The target was ribosomal-protein-S18p-alanine acetyltransferase from Bacillaceae.

Target sequence: MIEQEEKEEKYTFRFMTPEDIEDVVRVERDAFRVPWDPSVFMQELTLNQFAHYIVYEESGTIFGYCGMWVVMEEAQITNVGIHSSHRGQGHGERLMRYVLAFLRHLGVVKVSLEVRVSNEVAQRLYKKVGFLKGGIRKNYYADNQEDALVMWVELDDE

Starting binder sequence: VRPELLKAFKEIIRELEEKVKKNGSPKPEEYKRVVEIFARRLERAEKNPELANDPGFLERFYKQLEAFLEFLQ

Co-folded model of the target and the binder:
Amino acid sequence: MIEQEEKEEKYTFRFMTPEDIEDVVRVERDAFRVPWDPSVFMQELTLNQFAHYIVYEESGTIFGYCGMWVVMEEAQITNVGIHSSHRGQGHGERLMRYVLAFLRHLGVVKVSLEVRVSNEVAQRLYKKVGFLKGGIRKNYYADNQEDALVMWVELDDE
Amino acid sequence: VRPELLKAFKEIIRELEEKVKKNGSPKPEEYKRVVEIFARRLERAEKNPELANDPGFLERFYKQLEAFLEFLQ
Repeated sequence: MIEQEEKEEKYTFRFMTPEDIEDVVRVERDAFRVPWDPSVFMQELTLNQFAHYIVYEESGTIFGYCGMWVVMEEAQITNVGIHSSHRGQGHGERLMRYVLAFLRHLGVVKVSLEVRVSNEVAQRLYKKVGFLKGGIRKNYYADNQEDALVMWVELDDE
Repeated sequence: VRPELLKAFKEIIRELEEKVKKNGSPKPEEYKRVVEIFARRLERAEKNPELANDPGFLERFYKQLEAFLEFLQ
């Protein structure tokens, strides 16, 4: 019996490098109304000792990424992007589960993020992988003054 | 560890709070949350002598505070 490992070799996770930034910005511009400039990614990769960025590839082509900051035993997810060509296929869940496993391996015990209160798809994804609702940050998003929902997950007992 | 060390950490955290408030960071809310993490950990150490005297905690706390202060410059 042959396992499904060959499908997972098609899809891979790895650390982002400066050479990935153009491809990541393509995903960023597809995924966000106010995308980061390439220089922000460069600063994160070269100057921010707390930052970890993971890219998600299909056969060498980047279609997703996740950024996080790890400080002490806590982490915050800064960005999660999946290109529209790969949405609705469970990739967001696979990426988040990989990231949470990576953070657990680093000794992180608590992970947090912010998400627009209107973004029900992302909220359902985060609930599915274990995040709980925490609180509201009022007028958090500058473009439309939308509130952010803070979500948390504890990793201590896993 | 000595109370003056904990006081020094508190002063560094106050400096970080001012730096985050003043500049036009591309990620101002994320920087504020980092400072909140340091503040909460220090508050726990002030109330828990076993944590405050743990050399692993003190070394990691100091190194990461210093790294974040340098990052904000």

All structures and effects on binding described here were computed rather than measured.

The first candidate combined E29N and E30H in binder helix 2 and was predicted to bind better than the starting design. Asn29 lay against target Tyr140, as the glutamate had. His30 kept the contact with target Trp69 and the hydrogen bond to the backbone of Gln76, and added packing against Gln76 and Thr78. Binder Pro26 also reached target Val40, while binder Arg33 lost its hydrogen bond to Gln76. The ring's broader contact may have helped, as may shedding two negative charges opposite an acidic target. Both replacements entered the running best design, hereafter the reference.

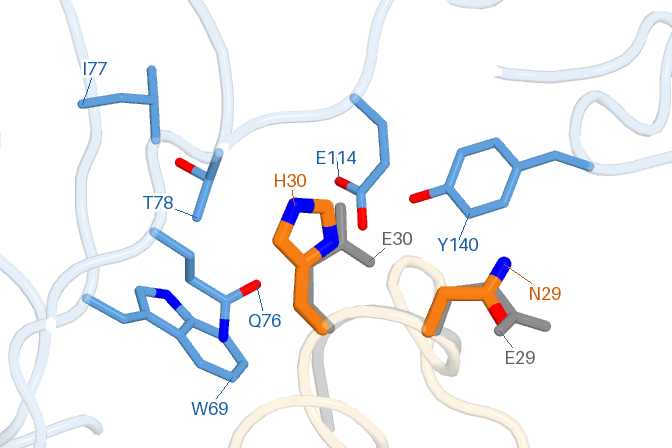
E29N and E30H are shown with target Trp69, Gln76, Thr78 and Tyr140, with old side chains in gray, new ones in orange and target residues in blue. These views use one predicted model apiece and draw its polar contacts as dashes; the text counts only contacts that most of the models share.

Y31L, also in helix 2, left predicted binding essentially unchanged. Leucine rested on target Trp69 just as tyrosine had, suggesting that this contact needed a hydrophobic surface but not an aromatic ring. The reference kept Tyr31.

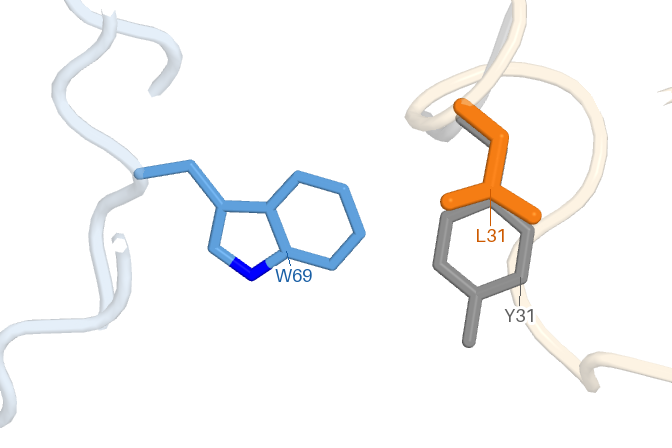
Y31L is shown beside target Trp69.

R60I, in helix 4, was predicted to weaken binding and was discarded. Arg60 had packed against target Met72 and formed a salt bridge with the neighboring loop residue Glu73, whereas isoleucine retained only the packing. The lost charge pair may have contributed, although a short, branched side chain may also simply have fitted this site less well.

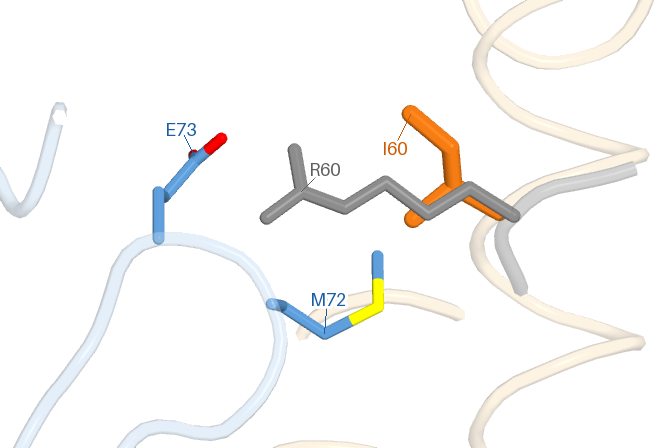
R60I is shown with target Met72 and Glu73.

Pairing Q64E with F68Y in helix 4 made no appreciable difference to the score. Like the glutamine, Glu64 touched target Phe50 and Met72 and hydrogen-bonded to the Met72 backbone, while Tyr68 preserved the packing on Phe50. Neither the added charge nor the hydroxyl found a new partner, and neither replacement was retained.

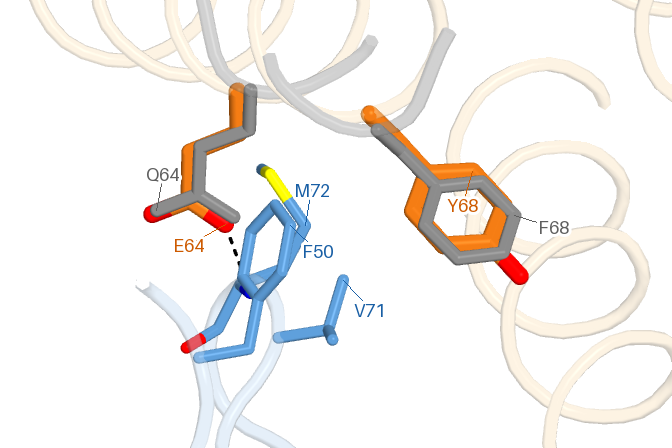
Q64E and F68Y are shown with target Phe50, Val71 and Met72.

The candidate with F71L, near the end of helix 4, was superior by the score. Phe71 had lain against target Leu47 and Asn48; leucine kept Asn48 and exchanged Leu47 for Phe50. The smaller, still hydrophobic side chain apparently fitted this target loop better, and it became part of the reference.

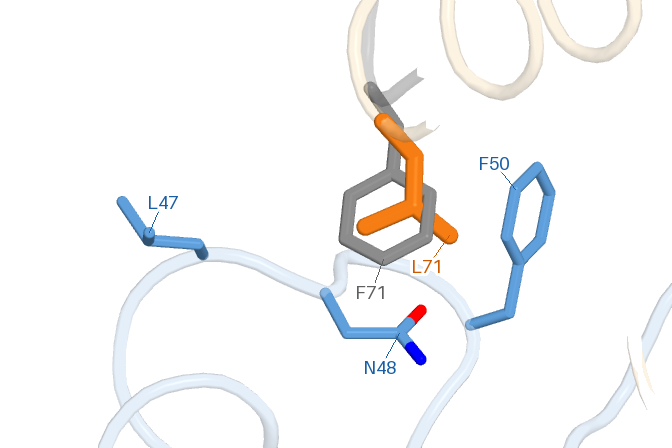
F71L is shown with target Leu47, Asn48 and Phe50.

With F61M in helix 4, predicted binding stayed about level. The phenylalanine had packed against target Met72, which the methionine only grazed, so close contact from this position appeared dispensable. The reference was unchanged.

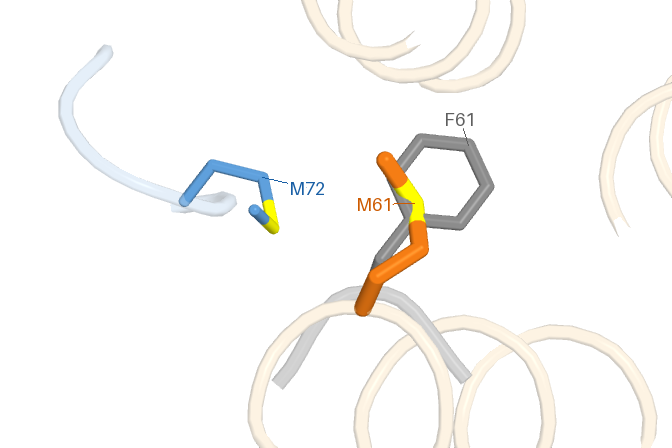
F61M is shown beside target Met72.

A candidate carrying I37L and R40K in helix 2 with F57Q and L71A in helix 4 was predicted to bind far worse and was rejected. It could not be placed reliably on the target, so its contacts were unknown. In the reference, Ile37 had covered target Val71, Met72 and Glu74, and Arg40 had paired with Glu74. Binder Phe57 had rested on Met72, and Leu71 on Asn48 and Phe50. Reducing hydrophobic coverage at two sites was a plausible cause, but no single replacement could be blamed.

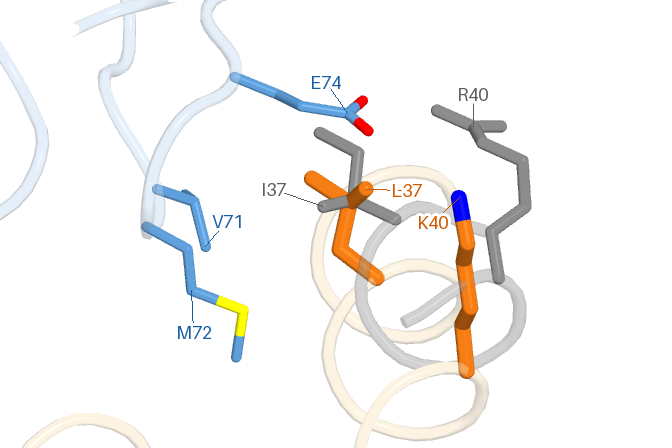
I37L and R40K are shown with target Val71, Met72 and Glu74.

L71T on its own was inferior by the score. Where leucine had packed against target Asn48 and Phe50, threonine merely brushed the stretch from Leu47 to Phe50. A new hydrogen bond from binder Glu70 to target Gln49 did not compensate. Threonine was probably too short and polar for the site, and Leu71 stayed.

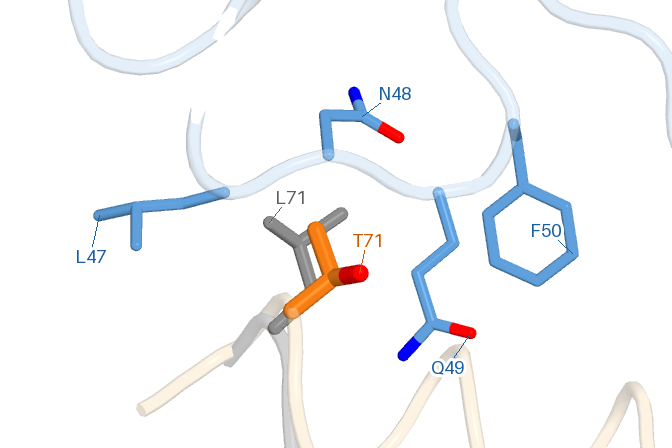
L71T is shown with target Leu47, Asn48, Gln49 and Phe50.

Together, K32H and E36R in helix 2 and F61S and F68M in helix 4 were predicted to weaken binding greatly, and no dependable binding geometry emerged. Binder Lys32 had made no lasting contact, but Glu36 had formed a salt bridge with target Arg137, which an arginine would be expected to repel. The candidate also removed the rings that had lain on target Met72 and Phe50. These possible causes could not be separated, and all four replacements were dropped.

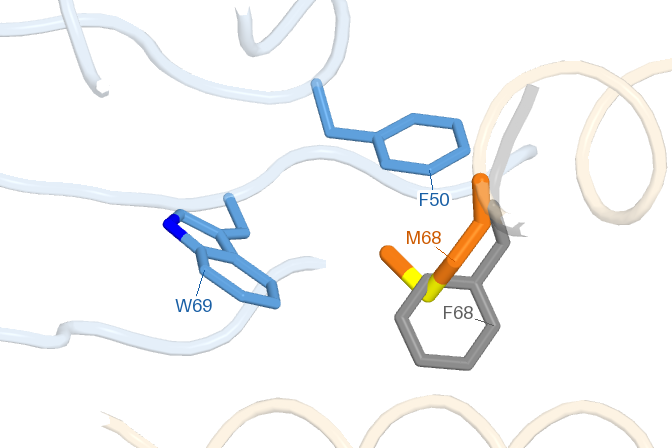
F68M is shown with target Phe50 and Trp69.

The combination of R33K and F38W in helix 2 was predicted to bind much worse and was not kept. Lys33 preserved the salt bridge with target Glu114 and the packing on Gln76, but lost the arginine's hydrogen bond to Ser112 and its packing on Glu114. Trp38 added target Phe50 to the existing contacts with Val71 and Met72. Binder Gln64 gained Val71, while binder Ile37 lost Met72. The larger ring may have disturbed its neighbors, although the contacts did not readily explain so large a loss.

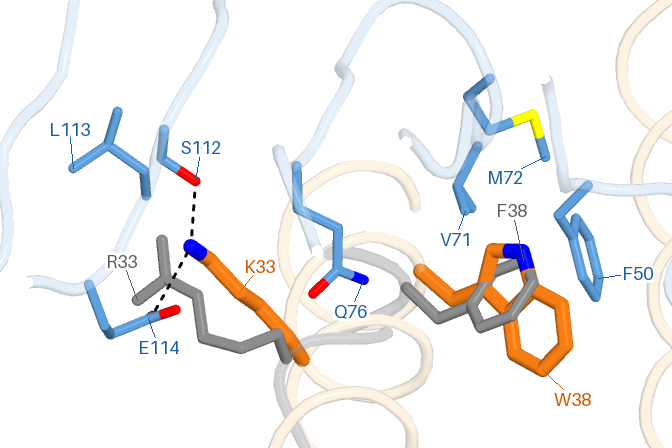
R33K and F38W are shown with target Phe50, Val71, Met72, Gln76, Ser112 and Glu114.

N23S, R41F, R60K and Q64E jointly had little effect on predicted binding and were not adopted. Binder loop position 23 had no persistent partner before or after, and Glu64 reproduced the glutamine's contacts. Phe41 in helix 2 and Lys60 in helix 4 both stayed against target Met72, but both arginine salt bridges to Glu73 disappeared. Those charge pairs therefore seemed inessential, which suggested that the penalty for R60I had involved more than a lost salt bridge.

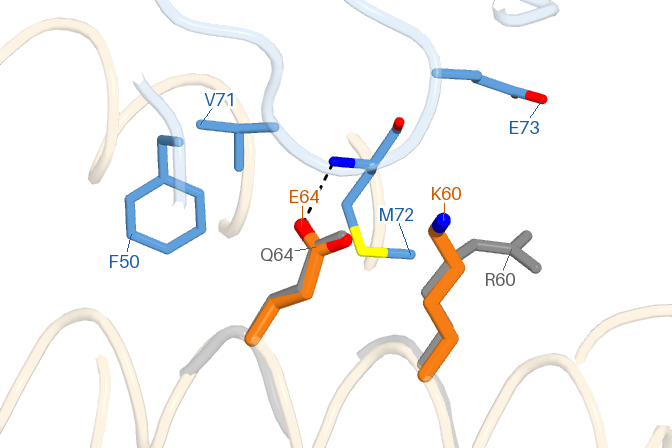
Q64E and R60K are shown with target Phe50, Val71, Met72 and Glu73.

Y31M, K32A and R41Y, all in helix 2, were together predicted to strengthen binding and were carried forward. Met31 maintained the contact with target Trp69, and position 32 still had no steady partner. Tyr41 gave up the salt bridge with target Glu73 but hydrogen-bonded to both its side chain and its backbone, while packing against Met72 and Glu74. Binder Arg44 also gained a salt bridge with Glu74. A ring bearing a hydroxyl plausibly suited this mixed hydrophobic and acidic surface, although R41Y was not tested alone.

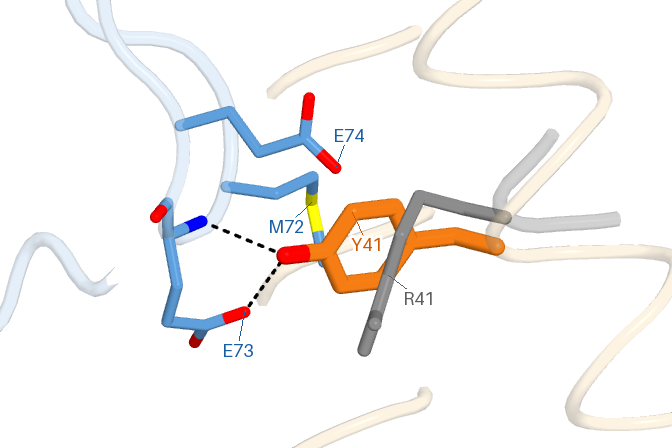
R41Y is shown with target Met72, Glu73 and Glu74.

The candidate with F38A and R60Q was far inferior by the score and was discarded. Its position on the target was too uncertain for contacts to be assigned. Binder Phe38 had covered target Val71 and Met72, a hydrophobic patch that alanine would probably leave exposed. Glutamine also removed the charge through which Arg60 had paired with target Glu73. Since that pairing had seemed dispensable, the missing ring was the likelier cause.

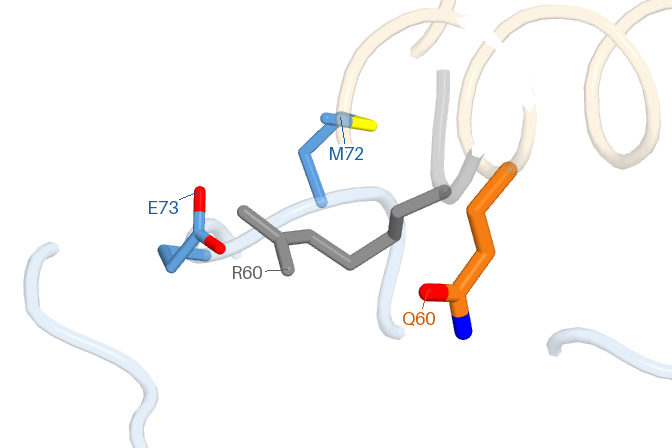
R60Q is shown with target Met72 and Glu73, with the candidate laid onto the earlier design's pose.

Combining K27M, in the loop before helix 2, with Q64E, F68L and E70K in helix 4 gave about the same predicted binding as the reference, which was retained. Met27 lost the lysine's salt bridge with target Glu44 but still packed against Trp36, Glu44 and Trp69, and also reached Thr78. Glu64 and Leu68 preserved their predecessors' contacts. Lys70 lost a marginal contact with target Gln49, and binder Arg60 no longer paired with Glu73. At position 27, the long aliphatic chain appeared to matter more than the charge.

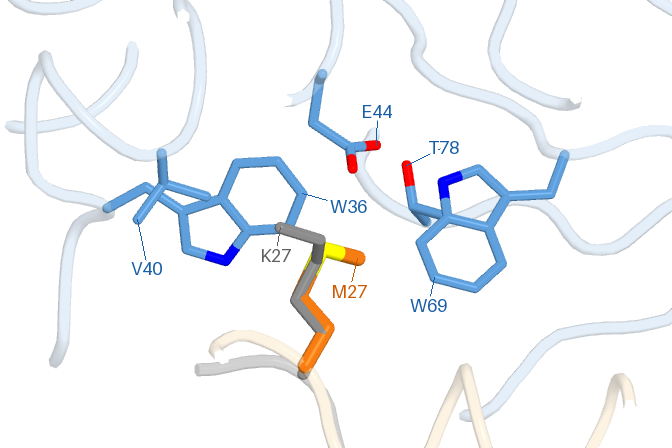
K27M is shown with target Trp36, Val40, Glu44, Trp69 and Thr78.

K27N, R33V and F68L in combination were predicted to bind worse and were set aside. Asn27 still touched target Trp36 and Trp69 but lost all contact with Glu44. Val33 kept target Gln76 and lost Arg137, which removed both packing and a close approach of like charges. Leu68 remained on target Phe50, and binder Asn29 gained a hydrogen bond to the backbone of Tyr140. Because F68L had been tolerated in the preceding candidate, the shorter side chains at 27 and 33 were the more probable cause.

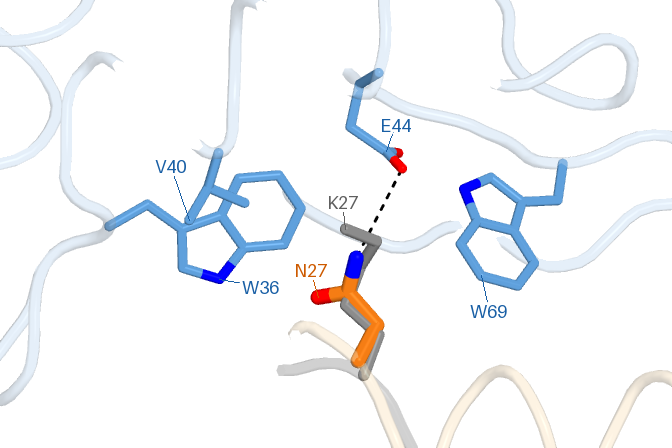
K27N is shown with target Trp36, Val40, Glu44 and Trp69.

The set of P26N, I37E, A67E and E70M was predicted to weaken binding sharply and was rejected. Binder Asn26 and Glu67 kept the contacts with target Val40 and Phe50, respectively, but placed polar groups against those hydrophobic residues. Met70 had no stable partner, and binder Arg33 lost its packing on target Gln76. Glu37 lost the isoleucine's contacts with target Val71 and Met72 and brought a negative charge close to Glu74. That mixture of lost packing and repulsion was the most evident liability, though it was not isolated.

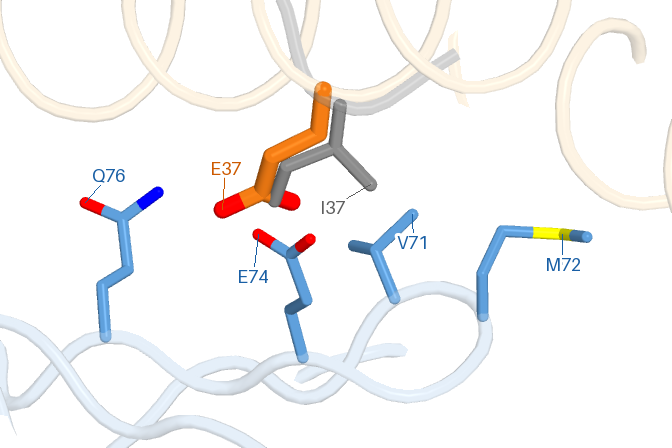
I37E is shown with target Val71, Met72, Glu74 and Gln76.

A candidate with K27M, V34A, F61M and Q64E was superior by the score and became the reference. Met27 again traded the salt bridge with target Glu44 for contact with Thr78, while Met61 and Glu64 kept the existing contacts around Met72. In helix 2, Val34 had packed on target Trp69 and Val71, whereas alanine only lightly touched Val71 and Gln76. Binder Phe68 now reached Trp69, but Tyr41 lost its hydrogen bond to the Glu73 backbone and Arg60 lost its salt bridge. The other three replacements had appeared in neutral candidates, so V34A may have helped by making room for closer packing, but this remained an inference.

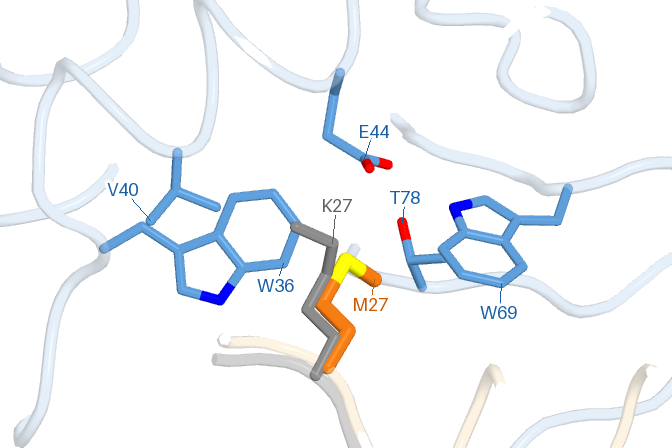
K27M is shown with target Trp36, Val40, Glu44, Trp69 and Thr78.

P26F and P28A, at the junction of the loop and helix 2, were predicted to bind better as a pair and were both retained. Pro26 had touched only target Val40, whereas phenylalanine packed against both Val40 and Trp36, and binder Met27 gained Val40 as well. Position 28 made no sustained contact in either form. The ring probably covered this hydrophobic patch more fully, although removing two prolines may also have let the backbone adjust.

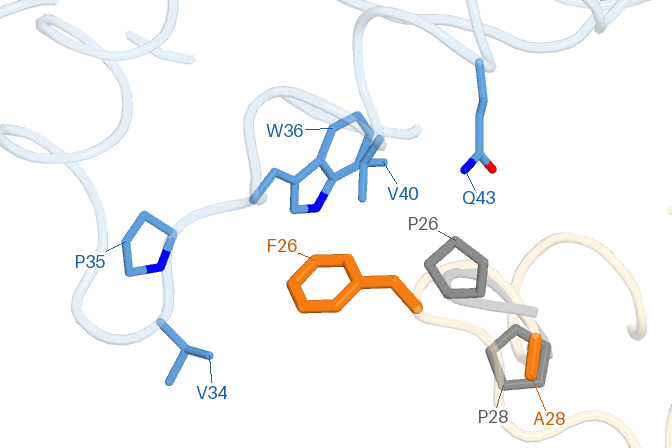
P26F and P28A are shown with target Val34, Pro35, Trp36, Val40 and Gln43.

This last candidate was the best overall. It was predicted to bind far better than the starting design, through a confidently modelled interface.

Final binder sequence: VRPELLKAFKEIIRELEEKVKKNGSFMANHMARAVEIFARYLERAEKNPELANDPGFLERMYKELEAFLELLQ

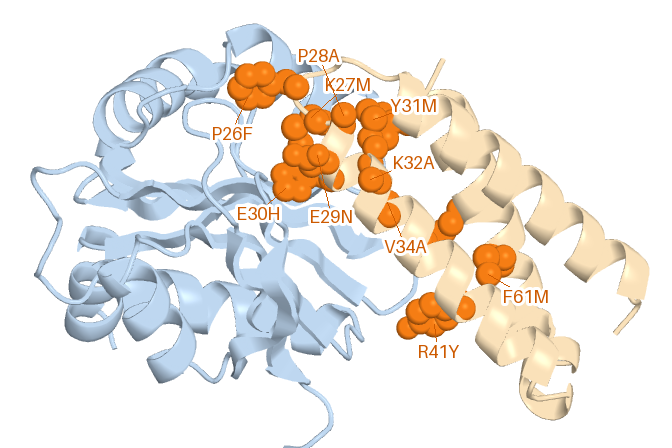
The final complex is shown with the target in pale blue, the binder in pale orange and side chains that differ from the start as orange spheres.

Overall, the predictions favored hydrophobic coverage of three target regions. Around Trp36, Val40 and Trp69, they favored an aromatic residue at binder position 26, a long side chain at 27, histidine at 30, a hydrophobic residue at 31 and, tentatively, alanine at 34. Target Val71 and Met72 were best served by binder Ile37 and Phe38, with Tyr41, Phe57, Arg60, Met61 and Glu64 completing the enclosure of Met72. Near target Asn48 and Phe50, leucine at binder position 71 outperformed both phenylalanine and threonine, while position 68 tolerated several large side chains.

Among polar contacts, the best design retained hydrogen bonds from binder His30 to target Gln76 and from positions 60 and 64 to the Met72 backbone. It also paired binder Glu36 with target Arg137, and binder Arg40 and Arg44 with target Glu74, whereas salt bridges to target Glu44 and Glu73 appeared dispensable. The predictions disfavored isoleucine at binder position 60 and a short polar residue at 71. On the less certain evidence of combined replacements, they also argued against an acid at 37, a positive charge at 36, a much smaller or larger residue at 38, and shorter side chains at 27 and 33.